Q: The target is a HAD family hydrolase from Actinomycetes, and the binder is a nanobody. Each chain is numbered straight through from its first residue.

Target: MAENRAVFFDIGDTLASPVFEAGLVARLAVYPFVPDVMARLRAAGGDDVELAVGLISNTGHATAAMMNDLLSESGLQALVDTDLCLFSSVEGLDKSQPAFFELARDRADVSAASCVFVGEDAAERAIAASVGFRVSPHPLHVLHLVETERSTNPHV

Starting nanobody, the first parent: QVQLQESGGGLEQAGDSLRLSCAASGLISSNNAGGWFRQAPGKEREFVAYINWSGSKIYYTNSVKGRFTISRDNAKNTVYLQMNSLKPEDTAVYYCARGESDSSFDNFPNFDYWGQGTQVTVSS

The two are predicted to dock like this:
């Protein structure tokens, strides 16, 4: 049974733009379309098949507390599953390493084929694909995939 | 030991163009980030531009957007800053920076390695 069990989003240039002040990330400017996409993505998951939504981001030296503050202030924290937010600065891996996507898969407790990575960086998508993830370049694209699969497989 | 060598600085007229280069020597991770910073006399060092390891994420400070372009050539382990439409307020020492890991969320300064700087002077 083909199903989308976990969707992991990149943050920068996918869901939000970082806003710099004095060389520091001061806030995340979430794109206006994102809350609606997330709501529709959740609705397309259905009651019988959980569709988890997480993040996977290269975060430099940001602490977990700094990331939590940025996500909360921007409103992104309310749109994603907290337990599925992977930050390179916290996990000690980054998206140039297949192991980071394997960690995301394991955290979601699903097979790689049940995971989608969404991000505009083709090199990062290729690494996710090498682990067995499905990939998407844009939140509207993954929304379309999930909605189309839901309508053709109503029991997934 | 990672060392960064800036080149391309000089004296230019307002409206001219200049290209800075930053070559890295030594062992640096393949997922390194690149950046340019500048420091004008009597001012704090300020962020100019950032580029991630693949070149897919690029950020600029507002005062240079549309005029400056950061790029990289990973085969040459080099990061560039193309500076067009130069203004006298662009006068500064420009510093190349590289980080061992990619990030859009680092604190300033968020880079592990820094160059010695190259002077750019723009006269009106």
């Amino acid at each position: 049974m083909a199903e989308n069990r976990a969707v992991f989003f990149d943050i920068g240039d996918t869901l939000a733009s970082p806003v710099f002040e004095a060389g520091l990330v001061a806030r995340l400017a979430v794109y206006p379309f994102v809350p609606d996409v997330m709501a529709r993505l959740r609705a397309a998951g259905g009651d019988d098949v959980e569709l988890a939504v997480g993040l996977i981001s290269n975060t430099g030296h940001a602490t977990a507390a700094m990331m939590n503050d940025l996500l909360s202030e921007s409103g992104l924290q309310a749109l994603v599953d907290t337990d599925l937010c992977l930050f390179s600065s916290v996990e000690g891996l980054d998206k140039s390493q297949p192991a980071f996507f394997e960690l995301a898969r394991d955290r979601a407790d699903v097979s790689a084929a049940s995971c989608v990575f969404v991000g505009e960086d083709a090199a990062e998508r290729a690494i996710a694909a090498s682990v067995g993830f499905r990939v998407s370049p844009h939140p509207l694209h993954v929304l379309h995939l999930v909605e189309t699969e839901r309508s053709t497989n109503p029991h997934v | 030991q990672v060392q960064l060598q800036e080149s391309g600085g000089g004296l230019e007229q307002a409206g001219d163009s200049l290209r800075l280069s930053c070559a890295a020597s030594g062992l640096i991770s393949s997922n390194n980030a690149g950046g340019w910073f500048r420091q004008a006399p009597g001012k704090e060092r300020e962020f100019v531009a950032y580029i991630n390891w693949s070149g897919s994420k690029i950020y600029y400070t507002n005062s240079v957007k549309g005029r400056f372009t950061i790029s990289r050539d990973n085969a040459k382990n080099t990061v560039y800053l193309q500076m067009n439409s130069l203004k006298p307020e662009d006068t500064a020492v420009y510093y190349c920076a590289r980080g061992e890991s990619d990030s859009s969320f680092d604190n300033f300064p968020n880079f592990d390695y820094w160059g010695q700087g190259t002077q750019v002077t723009v006269s009106s």

Every structure and every binding outcome discussed here is computed by a model; none has been measured in the laboratory.

The first mutant carries Asn31Ser in CDR1 and Ser103Thr in CDR3. Does it bind tighter or looser than the parent?

A: Neither, really: predicted binding is about level, so the parent stays. The model gives no trustworthy placement for either residue, before or after, so there are no contacts to explain the result. Both replacements are mild, each leaving a small polar side chain, which may be why little changes.

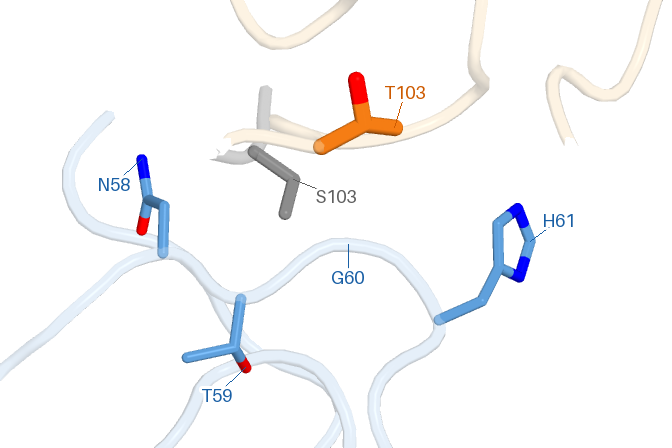
Close-up of Ser103Thr, with the old side chain gray, the new one orange and the target's Asn58, Thr59, Gly60 and His61 blue. Each close-up shows one of several predicted models, with close polar atoms joined by dashes; the discussion ignores those that don't recur across predictions.

Q: Next, Ile58Lys in CDR2 together with Pro109Phe in CDR3. Is this mutant a worse binder than the parent?

A: No, it is predicted to bind better, and it becomes the new parent. In the old parent neither residue can be placed reliably. In the mutant, Lys58 holds no lasting contact with the target, while Phe109 just grazes the target's Ala22. A large aromatic ring beside a small nonpolar residue is reasonable chemistry, but so light a touch hardly accounts for the gain, and the two replacements are not separated.

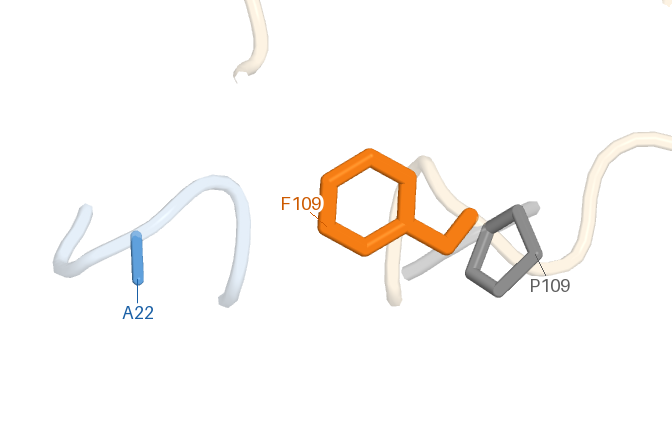
Close-up of Pro109Phe beside the target's Ala22.

Q: Now Asp106Ser and Asp112Trp, both in CDR3. Is the interaction with the target likely to be reinforced?

A: No, it is likely undermined, and badly: predicted binding is far worse, and the parent stays. In the parent, Asp106 lies against the target's His61, and its side chain hydrogen-bonds to that residue's backbone. Asp112 has no stable contact. In the mutant neither new residue can be placed with confidence. Serine is shorter than aspartate and carries no charge, so it probably replaces Asp106 poorly, though Trp112 may share the blame.

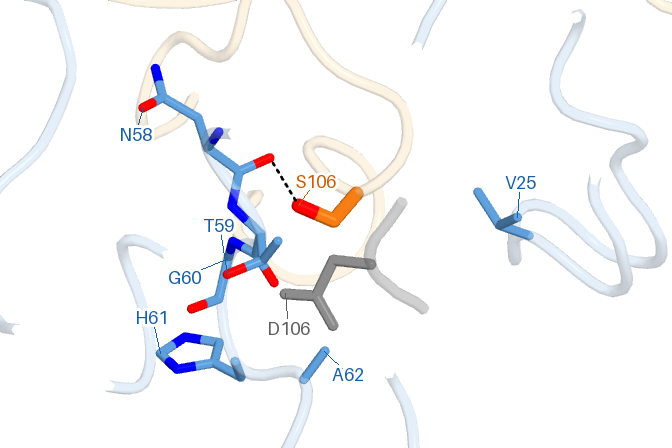
Close-up of Asp106Ser, with the target's Val25, Asn58, Thr59, Gly60, His61 and Ala62.

Q: Give me a call on Ser104Arg plus Phe105Leu, neighbours in CDR3: keep, cut or indifferent?

A: Cut; predicted binding worsens, and the parent stays. Its Ser104 lightly brushes the target's Pro18, Phe20, Val25 and Asn58. Its Phe105 rests on a greasy patch made by the target's Ile11, Val25, Leu28 and Met67. Neither Arg104 nor Leu105 gets a dependable position. Leucine is still hydrophobic, so the likelier problem is a long, charged arginine arriving near mostly nonpolar residues. That is only an inference, because the pair is tested together.

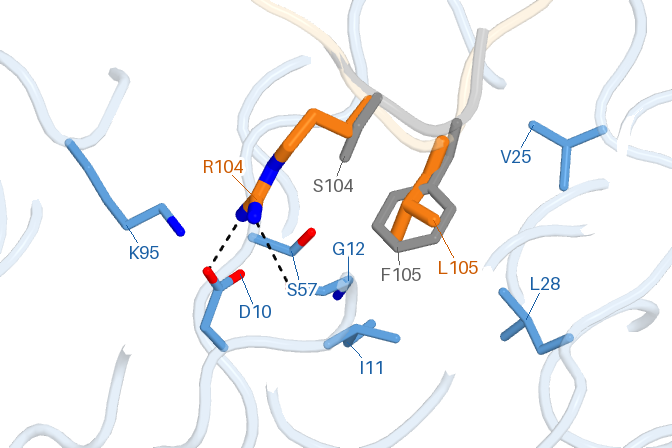
Close-up of Phe105Leu and Ser104Arg, with the target's Asp10, Ile11, Gly12, Val25, Leu28, Ser57 and Lys95.

Q: Glu100Pro and Ser103Asp, again in CDR3. Tighter or looser?

A: Tighter, by a wide margin in the prediction, and this mutant is the new parent. Glu100 has no steady contact in the old parent, whereas Pro100 sits against the target's Gly60 and His61. Ser103 hydrogen-bonds through its side chain to the backbones of Thr59 and Gly60. Asp103 turns instead to Asn58, bonding to its backbone through both side chain and backbone, and forms a salt bridge with the target's Lys95. That pairing of opposite charges probably helps, even though the target's acidic Asp10 and Glu124 are also close. Some older bonds disappear, including one from Asn31 to the target's Asp94, and the share owed to each replacement is unknown.

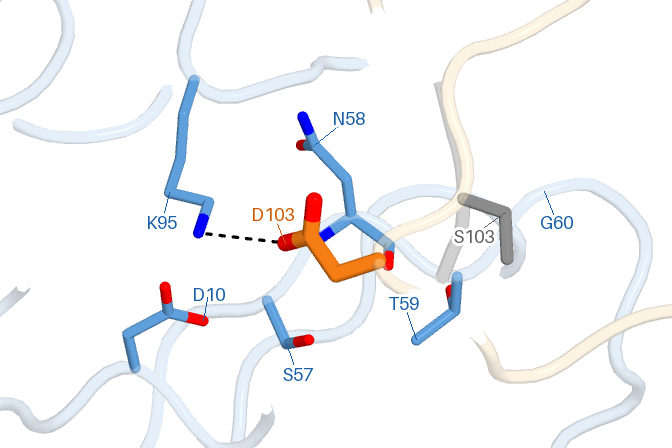
Close-up of Ser103Asp, with the target's Asp10, Ser57, Asn58, Thr59, Gly60 and Lys95.

Q: Ser56Gly in CDR2 with Pro100Gly in CDR3. Is this mutant a worse binder than the parent?

A: Yes, much worse by prediction, so the parent is kept. Ser56 touches and hydrogen-bonds to the target's Asp121; Gly56 only skims it. Pro100 loses its place against Gly60 and His61, and Gly100 finds no steady partner. Glycine has no side chain to offer, which fits both losses. Nearby, Lys57 gives up a salt bridge with the target's Glu120, and Ser101 lets go of Asn58 and Gly60.

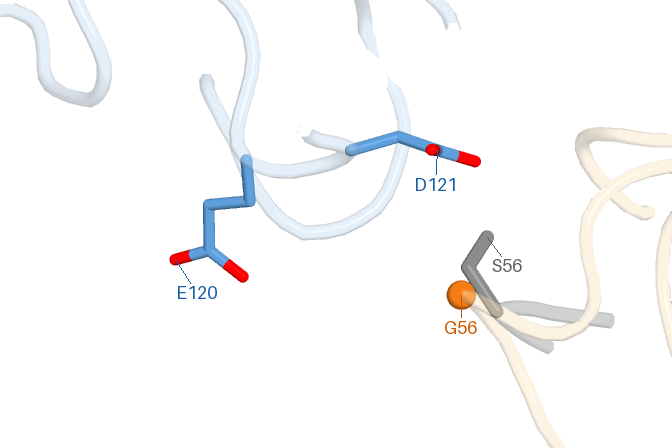
Close-up of Ser56Gly, with the target's Glu120 and Asp121.

Q: Asn107Gly and Asn110Thr, late in CDR3. Is the interaction likely to be reinforced?

A: No, likely undermined: the mutant is predicted to bind far worse, and the parent stays. Asn110 rests against the target's His61, while Asn107 has no lasting contact to lose. Neither replacement can be placed reliably. Glycine may make the loop too flexible, but the parent's modest contacts here don't explain so large a drop.

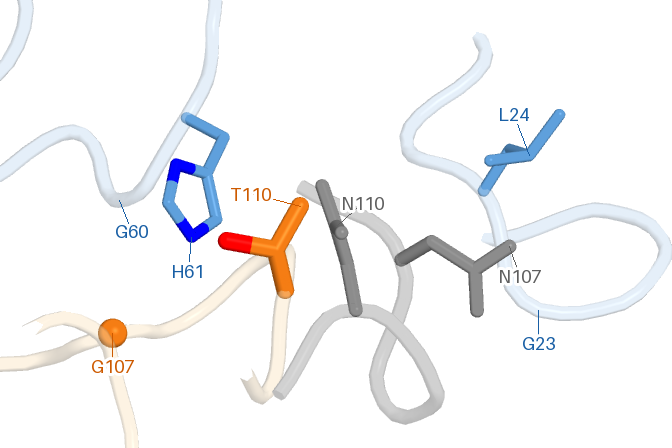
Close-up of Asn110Thr and Asn107Gly, the mutant laid onto the parent's pose, with the target's Gly23, Leu24, Gly60 and His61.

Q: Your call on Ser30Gly in CDR1 with Asp103Ala in CDR3: keep, cut or indifferent?

A: Cut; computed binding falls a long way, and the parent stays. Ser30 makes only a slight contact with the target's Asp94, and Gly30 makes none that lasts. Asp103 has more to lose: its bonds to Asn58 and its salt bridge with Lys95 vanish, leaving Ala103 with a faint touch on Asn58. Alanine cannot pair with a lysine's charge, so Asp103Ala is the likelier culprit, though not an isolated one. CDR2 loosens as well, with Trp53, Ser56 and Lys57 losing contacts to Ile127, Asp121 and Glu120.

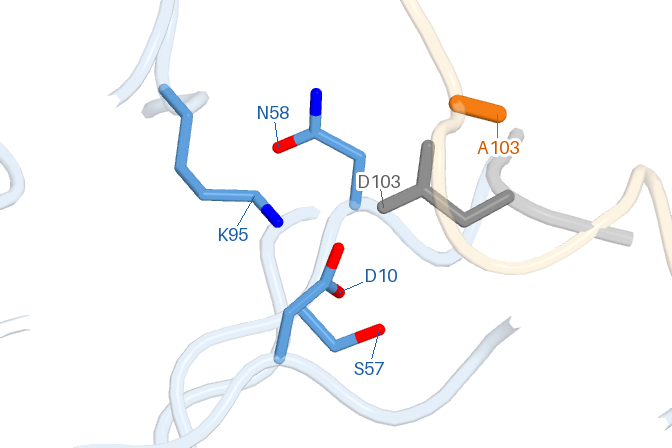
Close-up of Asp103Ala, with the target's Asp10, Ser57, Asn58 and Lys95.

Q: Pro100Glu and Asp106Phe in CDR3. Tighter or looser?

A: Looser, and far so in the prediction; the parent is unchanged. Pro100 sits on the target's Gly60 and His61, and Asp106 lightly meets Val25, Thr59, His61 and Ala62. Both new side chains lack a dependable position. Glu100 brings back the starting residue, which had no steady contact there either. Phe106 swaps a small acid for a bulky ring that cannot replace its charge, a plausible second cost.

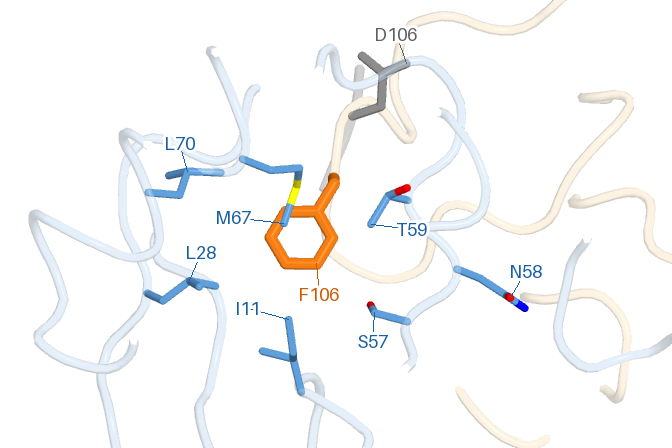
Close-up of Asp106Phe, with the target's Ile11, Leu28, Ser57, Asn58, Thr59, Met67 and Leu70.

Q: Ser30Lys in CDR1 and Lys57Thr in CDR2. Is this a worse binder than the parent?

A: No, it is predicted to bind about the same, so the parent isn't replaced. Lys30 moves from Ser30's slight contact with Asp94 to a fuller one with the target's Ser96. At position 57, the salt bridge with Glu120 becomes a hydrogen bond from Thr57 to the same residue. Threonine is uncharged but polar, which may be enough to keep that partner.

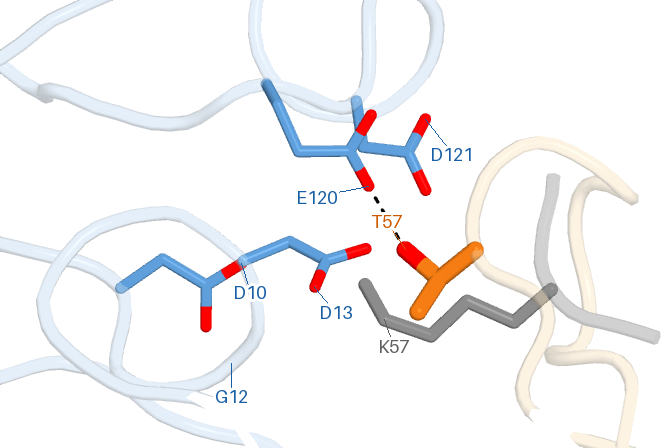
Close-up of Lys57Thr, with the target's Asp10, Gly12, Asp13, Glu120 and Asp121.

Q: Asp102Asn with Phe105Leu, both in CDR3. Is the interaction likely to be reinforced?

A: Yes, likely reinforced: predicted binding improves, and this mutant becomes the parent. Phe105 touches only the target's Leu28, whereas Leu105 reaches Ile11, Leu28 and Met67, a good match of nonpolar with nonpolar. Asn102 actually holds Thr59 and Gly60 more lightly than Asp102 does, while also brushing Asn58. Elsewhere, Lys57 gains a hydrogen bond to the backbone of Gly12, and Phe108 gains a backbone bond with Gly23. Phe105Leu also appears in the weaker pair with Ser104Arg, so its effect may depend on its company.

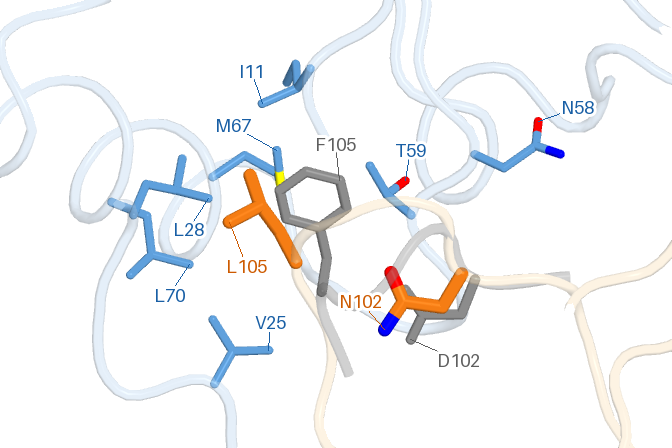
Close-up of Phe105Leu and Asp102Asn, with the target's Ile11, Val25, Leu28, Asn58, Thr59, Met67 and Leu70.

Q: Ser30Leu in CDR1 and Ser101Val in CDR3: keep, cut or indifferent?

A: Cut; the model expects much weaker binding, and the parent stays. Ser101 sits against the target's Asn58 and shares a backbone bond with Gly60. Val101 has only glancing contact with Gly60 and Ser88. Ser30's light touch on Ser96 also goes, with nothing steady from Leu30. Valine is bulkier and nonpolar, so it probably suits this polar spot less well. Leu105 also loses Leu28, and Phe108 its bond to Gly23.

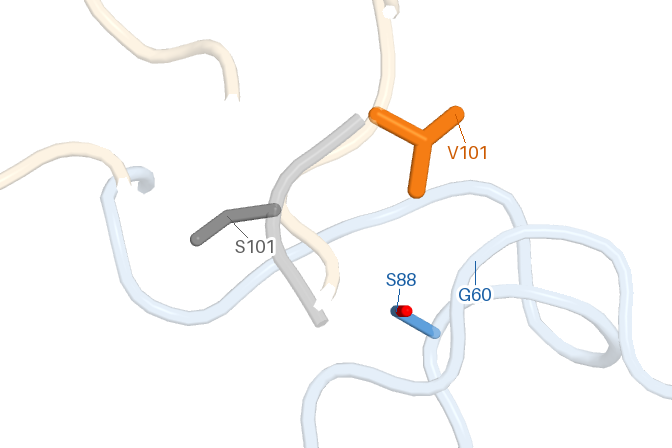
Close-up of Ser101Val, the parent laid onto the mutant's pose, with the target's Gly60 and Ser88.

Q: Asn102Asp and Asp106Asn in CDR3. Tighter or looser?

A: Looser, according to the prediction, and the parent stays. Asp102 contacts Thr59 and Gly60 more fully than Asn102 does, so that position doesn't explain the decline. Asp106 does lose something: its contact with Gly60 and His61 and its side-chain bond to the backbone of His61 give way to Asn106 resting on Ala62. Asparagine is close in size but lacks the negative charge, which may matter here. Lys57 also drops its bond to Gly12.

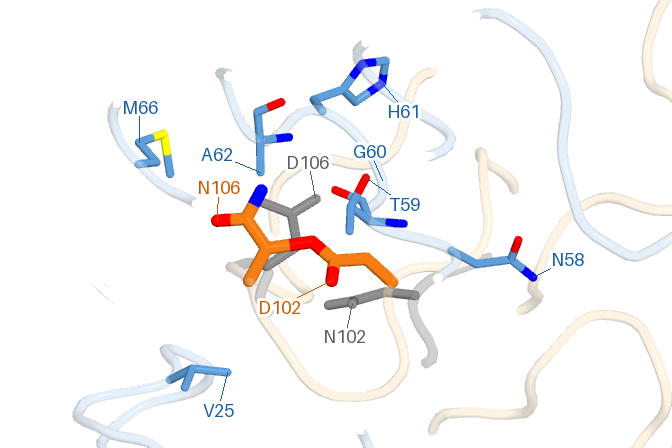
Close-up of Asp106Asn and Asn102Asp, with the target's Val25, Asn58, Thr59, Gly60, His61, Ala62 and Met66.

Q: Asn102Arg and Asp103Val, side by side in CDR3. Is this mutant a worse binder than the parent?

A: Yes, far worse by prediction, and the parent remains. Asn102's light contacts with Asn58, Thr59 and Gly60 are lost, as are Asp103's bonds to Asn58 and its salt bridge with Lys95. Neither new residue has a reliable placement. Valine has no charge to offer Lys95, a likely part of the cost; what Arg102 adds can't be separated.

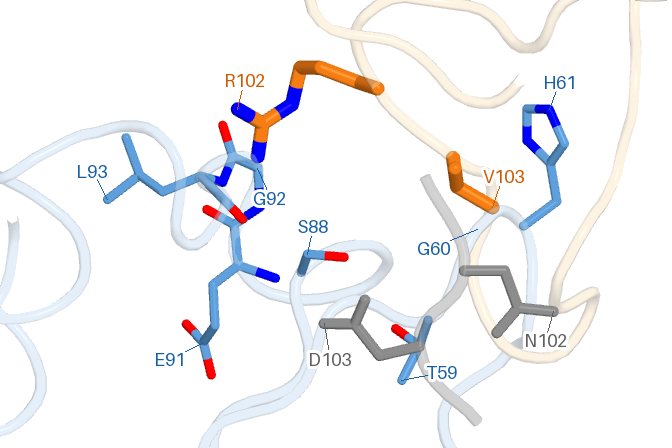
Close-up of Asp103Val and Asn102Arg, the mutant laid onto the parent's pose, with the target's Thr59, Gly60, His61, Ser88, Glu91, Gly92 and Leu93.

Q: Asn31Ser in CDR1 and Asp103Ser in CDR3. Is the interaction likely to be reinforced?

A: No, likely undermined, with predicted binding far worse; the parent holds. Asn31 touches and hydrogen-bonds to the target's Asp94, and Asp103 has its bonds to Asn58 and Lys95. Neither serine can be placed with confidence. Serine is polar but uncharged, so it cannot restore the salt bridge, which probably accounts for some of the loss.

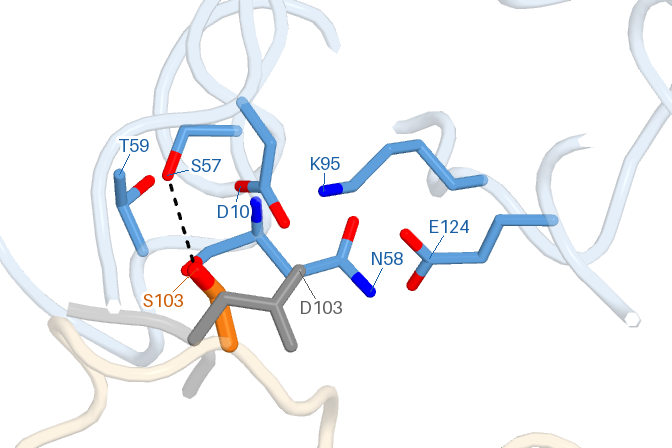
Close-up of Asp103Ser, with the target's Asp10, Ser57, Asn58, Thr59, Lys95 and Glu124.

Q: Which design is best overall, then?

A: The parent that came from Asp102Asn with Phe105Leu. It also carries Ile58Lys, Pro109Phe, Glu100Pro and Ser103Asp, and is predicted to bind far better than the start, through an interface modelled with moderate confidence.

Best design: QVQLQESGGGLEQAGDSLRLSCAASGLISSNNAGGWFRQAPGKEREFVAYINWSGSKKYYTNSVKGRFTISRDNAKNTVYLQMNSLKPEDTAVYYCARGPSNDSLDNFFNFDYWGQGTQVTVSS

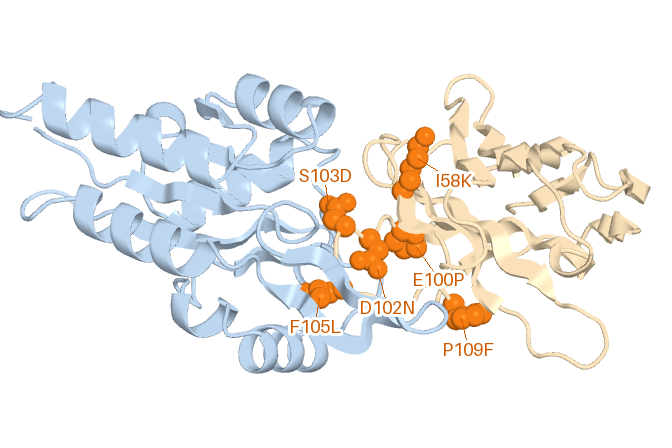
The whole final complex, target pale blue and binder pale orange, with the side chains that differ from the start as orange spheres.

Q: What does this target want from a binder?

A: The predictions favor a CDR3 that does most of the work. Position 103 wants an acid: aspartate reaches Asn58 and Lys95, and alanine, valine and serine all come with large predicted losses. Position 106 also favors aspartate, beside Gly60 and His61; serine, phenylalanine and asparagine each accompany weaker predicted binding. Position 100 favors proline over glycine or glutamate, and position 101 a small serine over valine. Position 105 suits a hydrophobic side chain facing Ile11, Leu28 and Met67, with leucine in the best design.

CDR2 supports this with Trp53 against Ala123, Glu124 and Ile127, Ser56 on Asp121, and a polar residue at 57, where lysine and threonine come out about level. In CDR1, Asn31 can bond to Asp94, though its separate value is unclear.

What to avoid, on these predictions, is glycine where a side chain makes contact, as at 56 and 100, and uncharged residues in place of Asp103 or Asp106. Every replacement here is tested in a pair, so each of these lessons is a leaning, firmest at 103, where three different partners accompany the same large loss.